The target is a YcxB family protein from Massilia: MVFTVQYSLSEYSGFMWEHGGYLIRRRRLGALRTYLMLLKTTGSAALHFAAAGRGKLVYEFTVDDHGIVRSCSRGVTLIAWDDVIRIRRYRRGYLMVLKRGTLPIPYRCLGDAERSGMERYTETLKIAAQAGNDLTGVPA

The starting design is a 65-residue minibinder: NEPEFDYEEAFNARMRALEAALDVLEEGLAKIDSGDEEAISKVFDAANDVFDSDMDKYWSDYYNQ

Predicted starting complex, target first:
């Protein structure tokens, strides 16, 4: 499947807030002061997004069973499915978690066929992770 | 011709900076009694300094490319 990604301010900020919040919650460090740091992080990201001023960078994704090709005017990145740890579902879209980073993909950029494909890959990665745990032979 | 702003790269740079700051918090707060507000505040200051330093380095490298 092939689709294009161009972020809106609300999507960029939303991904930042939701994923940053997840990272904070997994560390169990308490809520108030850590969320003030998240607010700073998200707010500065939103300001830089708004201040960029030029046309937004457009990314083209080609996603199939062989892997992921991410291209834009700055270059092309090839991502093997072995590098994709999981796909998280957030309010504004999918966030692909890689060994070396993340790729946010807004639902707005996906048609019905692309959305169905992304759901299939999300479930496939979830099942593979569960199967790997089962195959270790160690009781839960 | 200045390059277009790479929002995905910037997104990931901020996430890495946040994780580095959270590492500082996790390590620092584990050593401190919950009632020592001055020590807790110093750990949060150190974490914010790490975040700011990482982001300053990212932007410096970005504009020098």
């Amino acid at each position: 499947m092939v689709f294009t990604v161009q972020y809106s301010l609300s999507e960029y900020s939303g991904f930042m807030w939701e994923h940053g919040g997840y990272l904070i919650r997994r560390r169990r460090l308490g809520a108030l002061r850590t969320y003030l740091m998240l607010l700073k992080t998200t707010g500065s990201a939103a300001l830089h997004f708004a201040a960029a001023g030029r046309g937004k960078l457009v990314y083209e994704f080609t996603v199939d069973d062989h892997g992921i090709v991410r291209s834009c005017s700055r270059g092309v990145t090839l991502i093997a499915w072995d590098d994709v740890i999981r796909i998280r579902r957030y309010r504004r879209g999918y966030l692909m978690v890689l060994k070396r980073g993340t790729l946010p993909i807004p639902y707005r950029c996906l048609g019905d066929a692309e959305r169905s494909g992304m759901e299939r890959y999300t479930e496939t990665l979830k099942i593979a992770a569960q199967a790997g745990n089962d195959l270790t032979g160690v009781p839960a | 011709n200045e390059p277009e702003f790479d929002y995905e790269e910037a997104f990931n740079a901020r996430m890495r900076a946040l994780e580095a700051a959270l590492d500082v918090l996790e390590e620092g707060l584990a050593k401190i009694d919950s009632g020592d507000e001055e020590a807790i505040s110093k750990v949060f200051d150190a974490a914010n300094d790490v975040f700011d330093s990482d982001m300053d380095k990212y932007w410096s490298d970005y504009y020098n490319q």

The site is largely helical, with strands and loops at one end. The binder's first helix runs from target Y12 and Y59, past M16 and G20, to R27. Its N-terminal loop lies against target L57, and its second helix covers the stretch from target R33 to H48. All structures and binding effects described here are computed predictions, and none has been measured. Each design is compared with the incumbent, the best design up to that point.

## Design 1: E8->W

If E8->W is made, binding is predicted to be comparable. Early in the first helix, the glutamate forms a salt bridge with target R70 and a hydrogen bond with target Y7. Tryptophan gives up both, but packs against target R70, T102 and L103 and bonds to the T102 backbone. The exchange seems even, and the starting design remains the incumbent.

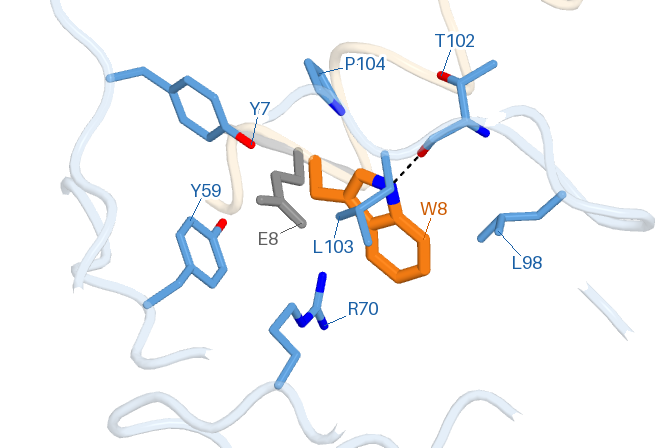
E8->W near target Y7, R70 and T102, with the old side chain gray, the new one orange and target residues blue. In every panel, a dashed line is a polar contact in that particular model; the description keeps to bonds found in a majority of the models.

## Design 2: E8->F

Once E8->F is made, the binder is expected to grip about as tightly as the incumbent. Phenylalanine loses the glutamate's polar interactions and reaches target F61, L103 and P104. The added hydrophobic contact may only repay that loss, and E8 stays.

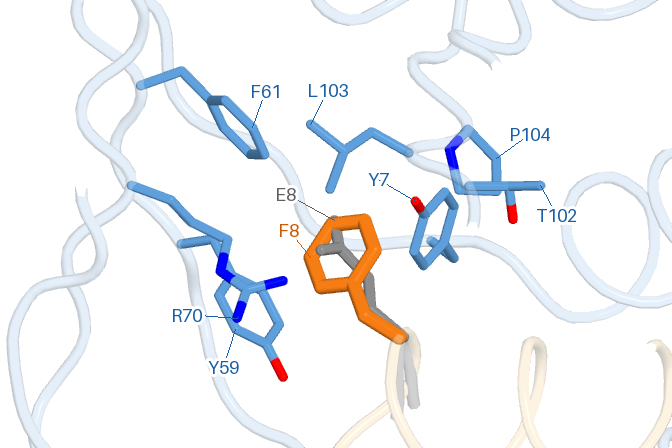
E8->F among target Y59, F61, R70 and P104.

## Design 3: L18->N

The L18->N variant's predicted engagement with the target holds steady. Leucine, midway along the first helix, rests on target G20, whereas asparagine hydrogen-bonds to target T41. One modest interaction apparently replaces another, and the mutation is not kept.

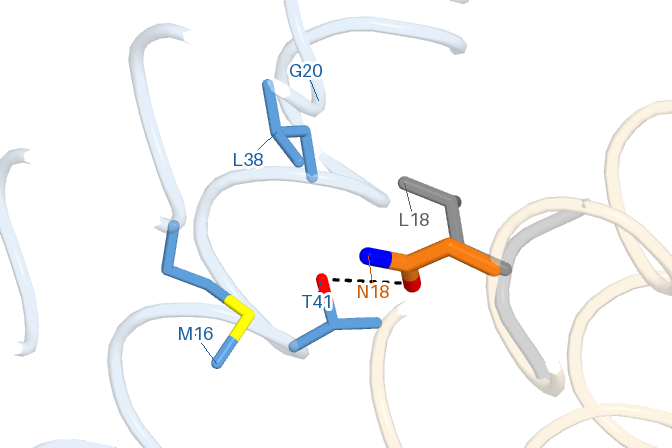
L18->N beside target G20 and T41.

## Design 4: N12->L

N12->L has essentially no effect on computed binding. This first-helix asparagine hydrogen-bonds to both the side chain and backbone of target T102, while leucine retains only the contact with target G101. A new bond from binder R16 to the backbone of target R100 may compensate. The incumbent stands.

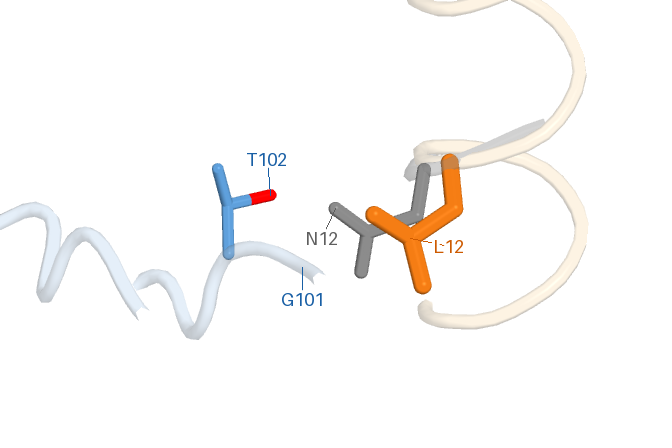
N12->L next to target G101 and T102.

## Design 5: R14->Y

With R14->Y, the binder is predicted to bind far more tightly. Arginine extends from the first helix across target M16, S44 and A45, hydrogen-bonding to S44 and H48. Tyrosine keeps that packing and the S44 bond, and adds target T41. A rigid ring with a polar tip probably suits this partly hydrophobic surface better than a flexible, charged chain. This design becomes the incumbent.

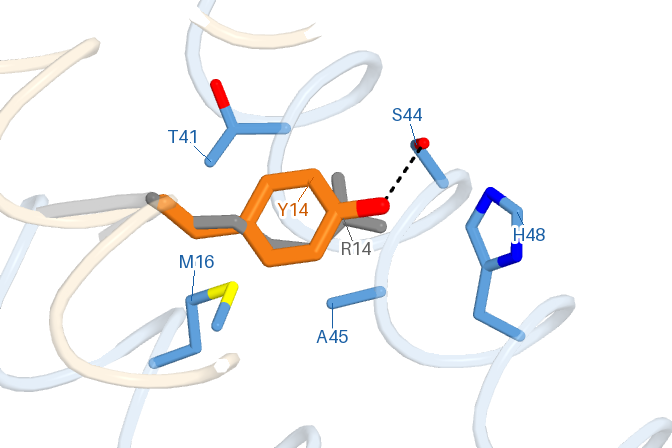
R14->Y against target M16, T41, S44 and H48.

## Design 6: F11->Q

If F11->Q is made, binding is expected to be poorer. The phenylalanine, also on the first helix, sits in a hydrophobic cluster of target Y12, F15, M16, L95 and P104. Glutamine touches only Y12 and M16, presumably leaving the pocket underfilled and its own amide poorly satisfied. F11 is retained.

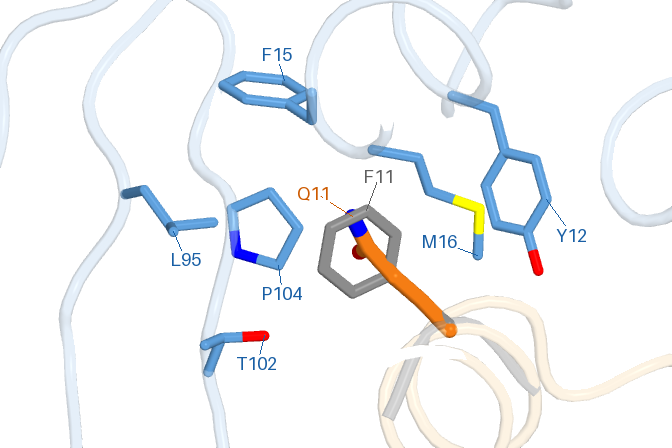
F11->Q among target Y12, F15, M16, L95 and P104.

## Design 7: L18->F

Once L18->F is made, the modelled binder grips more tightly than the incumbent. Leucine only grazes target G20, M37, L38 and T41, while phenylalanine packs against all four and I24 as well. Glycine's lack of a side chain likely leaves a hollow that the ring can fill, which would also explain why leucine and asparagine were interchangeable. F18 is carried forward with Y14.

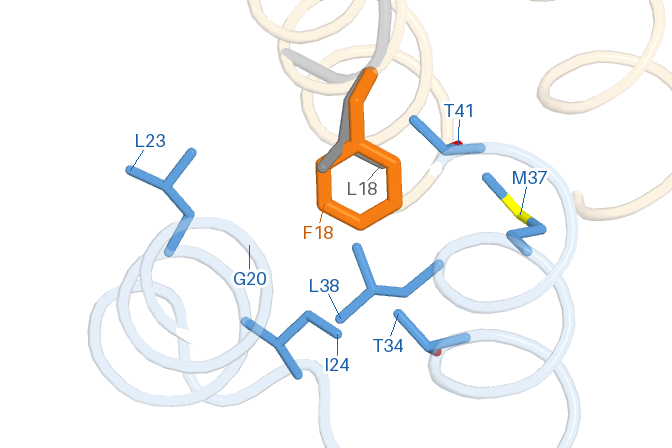
L18->F surrounded by target G20, I24, M37, L38 and T41.

## Design 8: F44->Y

The F44->Y variant's engagement is predicted to remain steady. On the second helix, the ring already lies over target R33 and T34. Tyrosine adds a hydrogen bond to T34 and contact with target M37, but binder E26 and N48 lose their packing against target L29 and M37, respectively. These changes may cancel, and F44 stays.

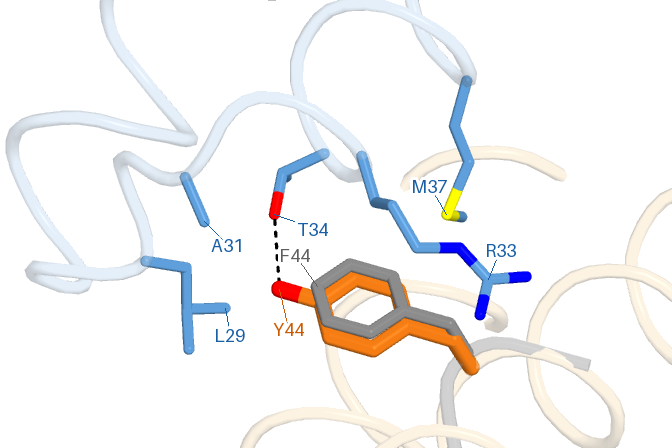
F44->Y beside target R33, T34 and M37.

## Design 9: F5->L

F5->L weakens predicted binding. Either side chain in this N-terminal loop position touches target A52, so the local contacts do not explain the result. Losses elsewhere may contribute, including binder Y14's contact with target T41 and binder D45's salt bridge to target R33. The incumbent keeps F5.

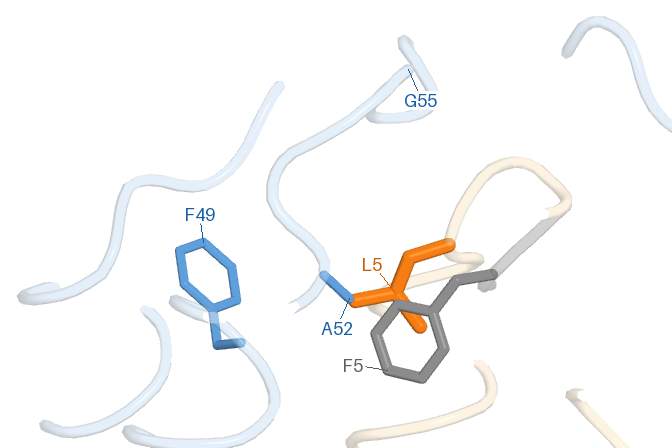
F5->L near target F49, A52 and G55.

## Design 10: D23->Q

With D23->Q, the binder appears in the model to bind about as tightly. Late in the first helix, a salt bridge to target R27 becomes a hydrogen bond. Binder E19 and E26 also pair with that arginine, so a third charge may be dispensable. The mutation is not adopted.

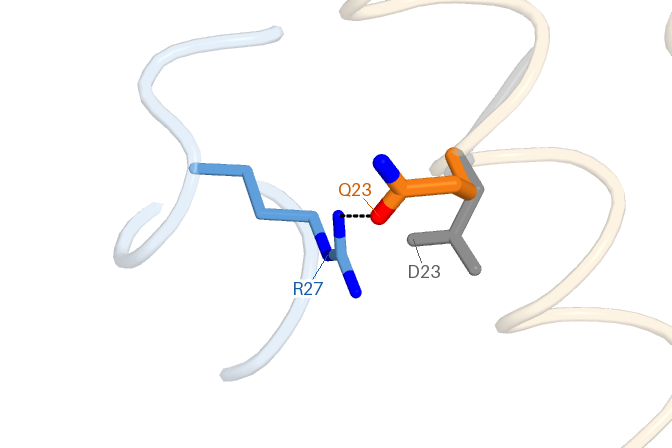
D23->Q facing target R27.

## Design 11: Y7->P

If Y7->P is made in the binder, binding is predicted to be better. Proline preserves the packing against target Y7, Y12, F49 and K56 and adds L57 and Y59, although a backbone hydrogen bond to Y59 is lost. The position is at the start of the first helix, where proline's restricted backbone is well tolerated and may help hold the binding geometry. P7 joins Y14 and F18 in the incumbent.

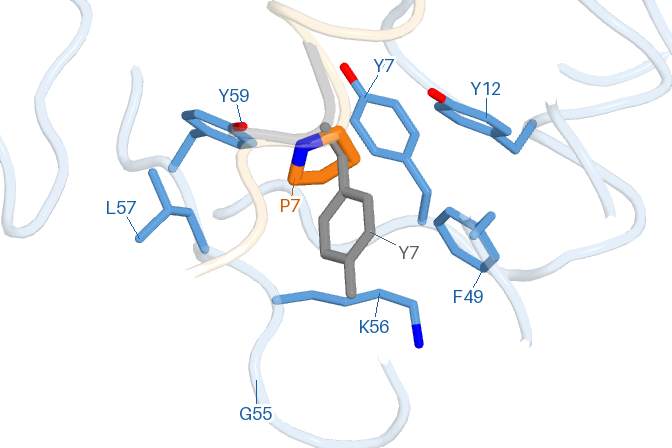
Binder Y7->P among target Y12, F49, L57 and Y59.

## Design 12: F18->L

Once F18->L is made, the binder is expected to grip more loosely than the incumbent. The restored leucine still meets target G20 but lets go of I24, M37, L38 and T41. This supports the idea that the ring's reach matters, now with binder P7 present too. F18 stays.

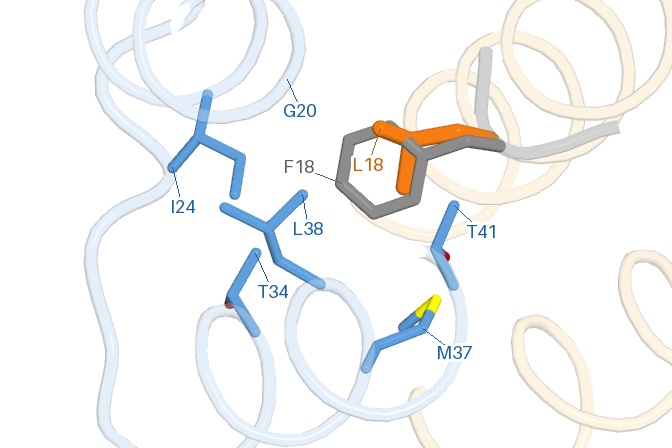
F18->L near target G20, I24, M37, L38 and T41.

## Design 13: E8->L

The E8->L variant's computed engagement stays about level. Leucine trades the hydrogen bond to target Y7 and the salt bridge to target R70 for packing against R70, L103 and P104. As with the two aromatic replacements, nonpolar contact seems to substitute for the polar bonds without surpassing them. The incumbent is unchanged.

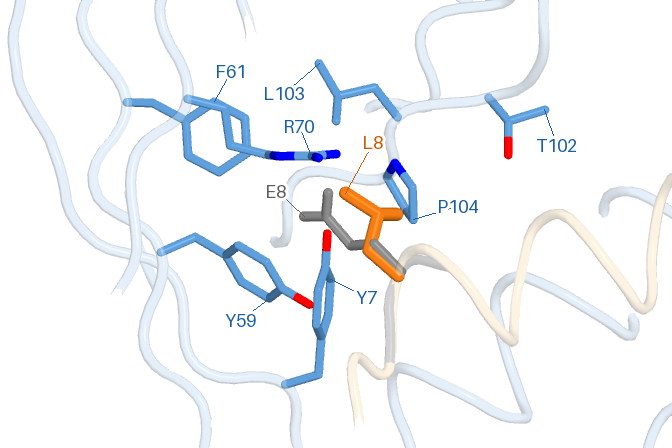
E8->L among target Y59, R70, L103 and P104.

## Design 14: P7->F

P7->F is predicted to weaken binding. Phenylalanine regains the backbone bond to target Y59 and touches A52, but loses packing against target Y7, L57 and Y59. Both aromatic residues tried here trail proline, suggesting that compact shape or backbone restraint counts for more than bulk. P7 is kept.

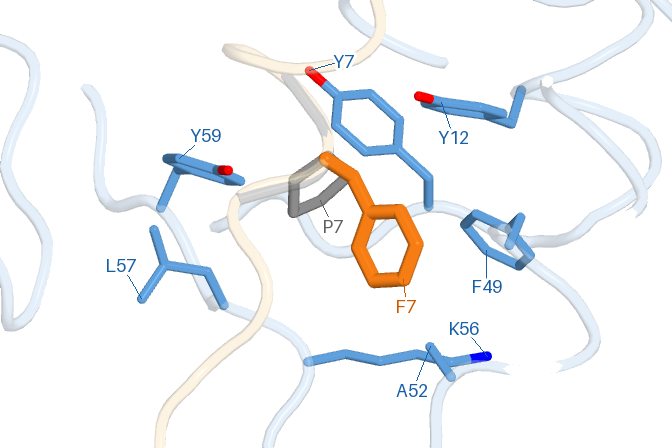
P7->F near target Y7, A52, L57 and Y59.

## Design 15: Y14->F

With Y14->F, the modelled binder holds the target less tightly. The ring still lies against target M16, T41 and A45, but removing the hydroxyl eliminates the incumbent's hydrogen bonds to target S44 and H48. The polar tip therefore seems to be part of tyrosine's value, and Y14 remains.

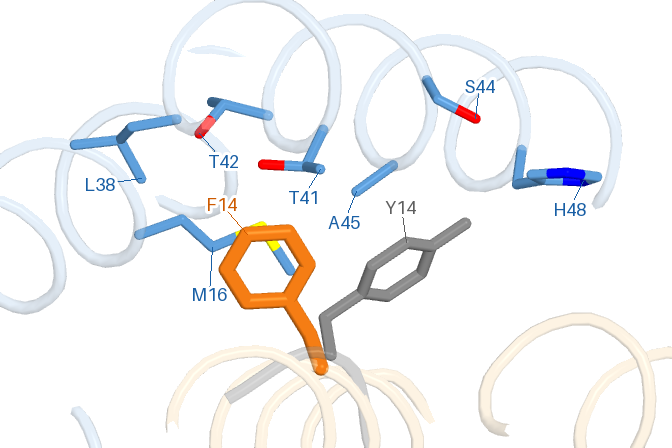
Y14->F beside target M16, T41, S44 and H48.

## Design 16: Y14->A

If Y14->A is made, predicted binding is poorer. Alanine reaches only target M16, giving up both hydrogen bonds and the packing against target T41, S44 and A45. A methyl group is probably too short to span this surface, so the incumbent stands.

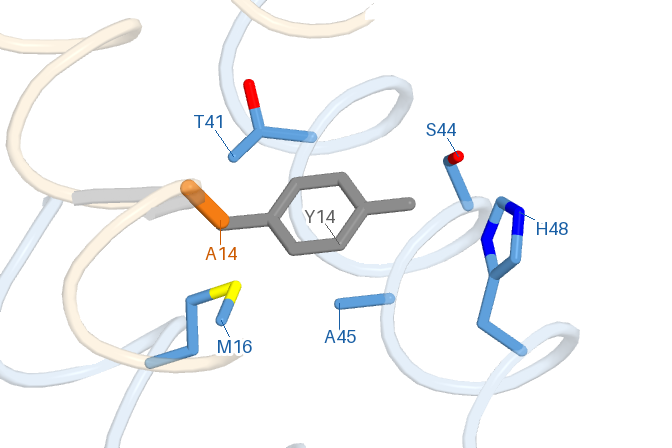
Y14->A opposite target M16, T41, S44, A45 and H48.

## The best design and what the target wants

Design 11 is the best overall, carrying Y7->P/R14->Y/L18->F, and is predicted to bind far better than the start: NEPEFDPEEAFNAYMRAFEAALDVLEEGLAKIDSGDEEAISKVFDAANDVFDSDMDKYWSDYYNQ

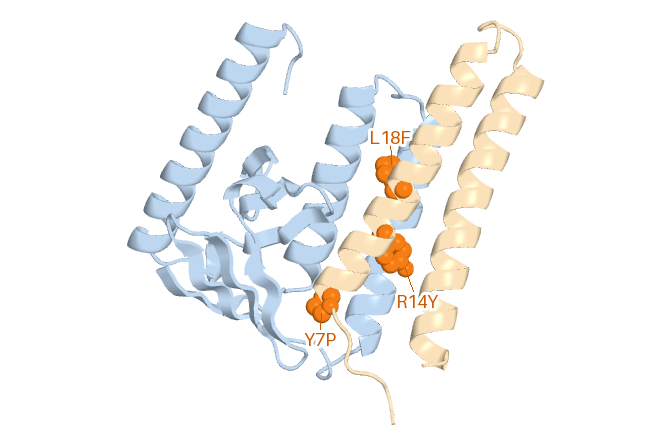
The final complex, with the target pale blue, the binder pale orange and binder P7, Y14 and F18 as orange spheres.

The predictions favor an interface carried by one face of the binder's first helix. They prefer proline at position 7, where the helix begins, and phenylalanine at 11, in the hydrophobic cluster around target F15. Position 14 does best with tyrosine, whose ring packs while its hydroxyl reaches target S44 and H48. Position 18 does best with phenylalanine, large enough to span from target G20 to M37 and L38. In the loop, phenylalanine is preferred to leucine at 5, for less clear reasons.

Binder positions 8, 12, 23 and 44 tolerate the substitutions tried without a predicted gain, so an added contact alone is a poor guide. The choices the predictions disfavor are an aromatic ring at 7, glutamine at 11, a smaller side chain at 18, and a residue at 14 that lacks either the ring or its hydroxyl.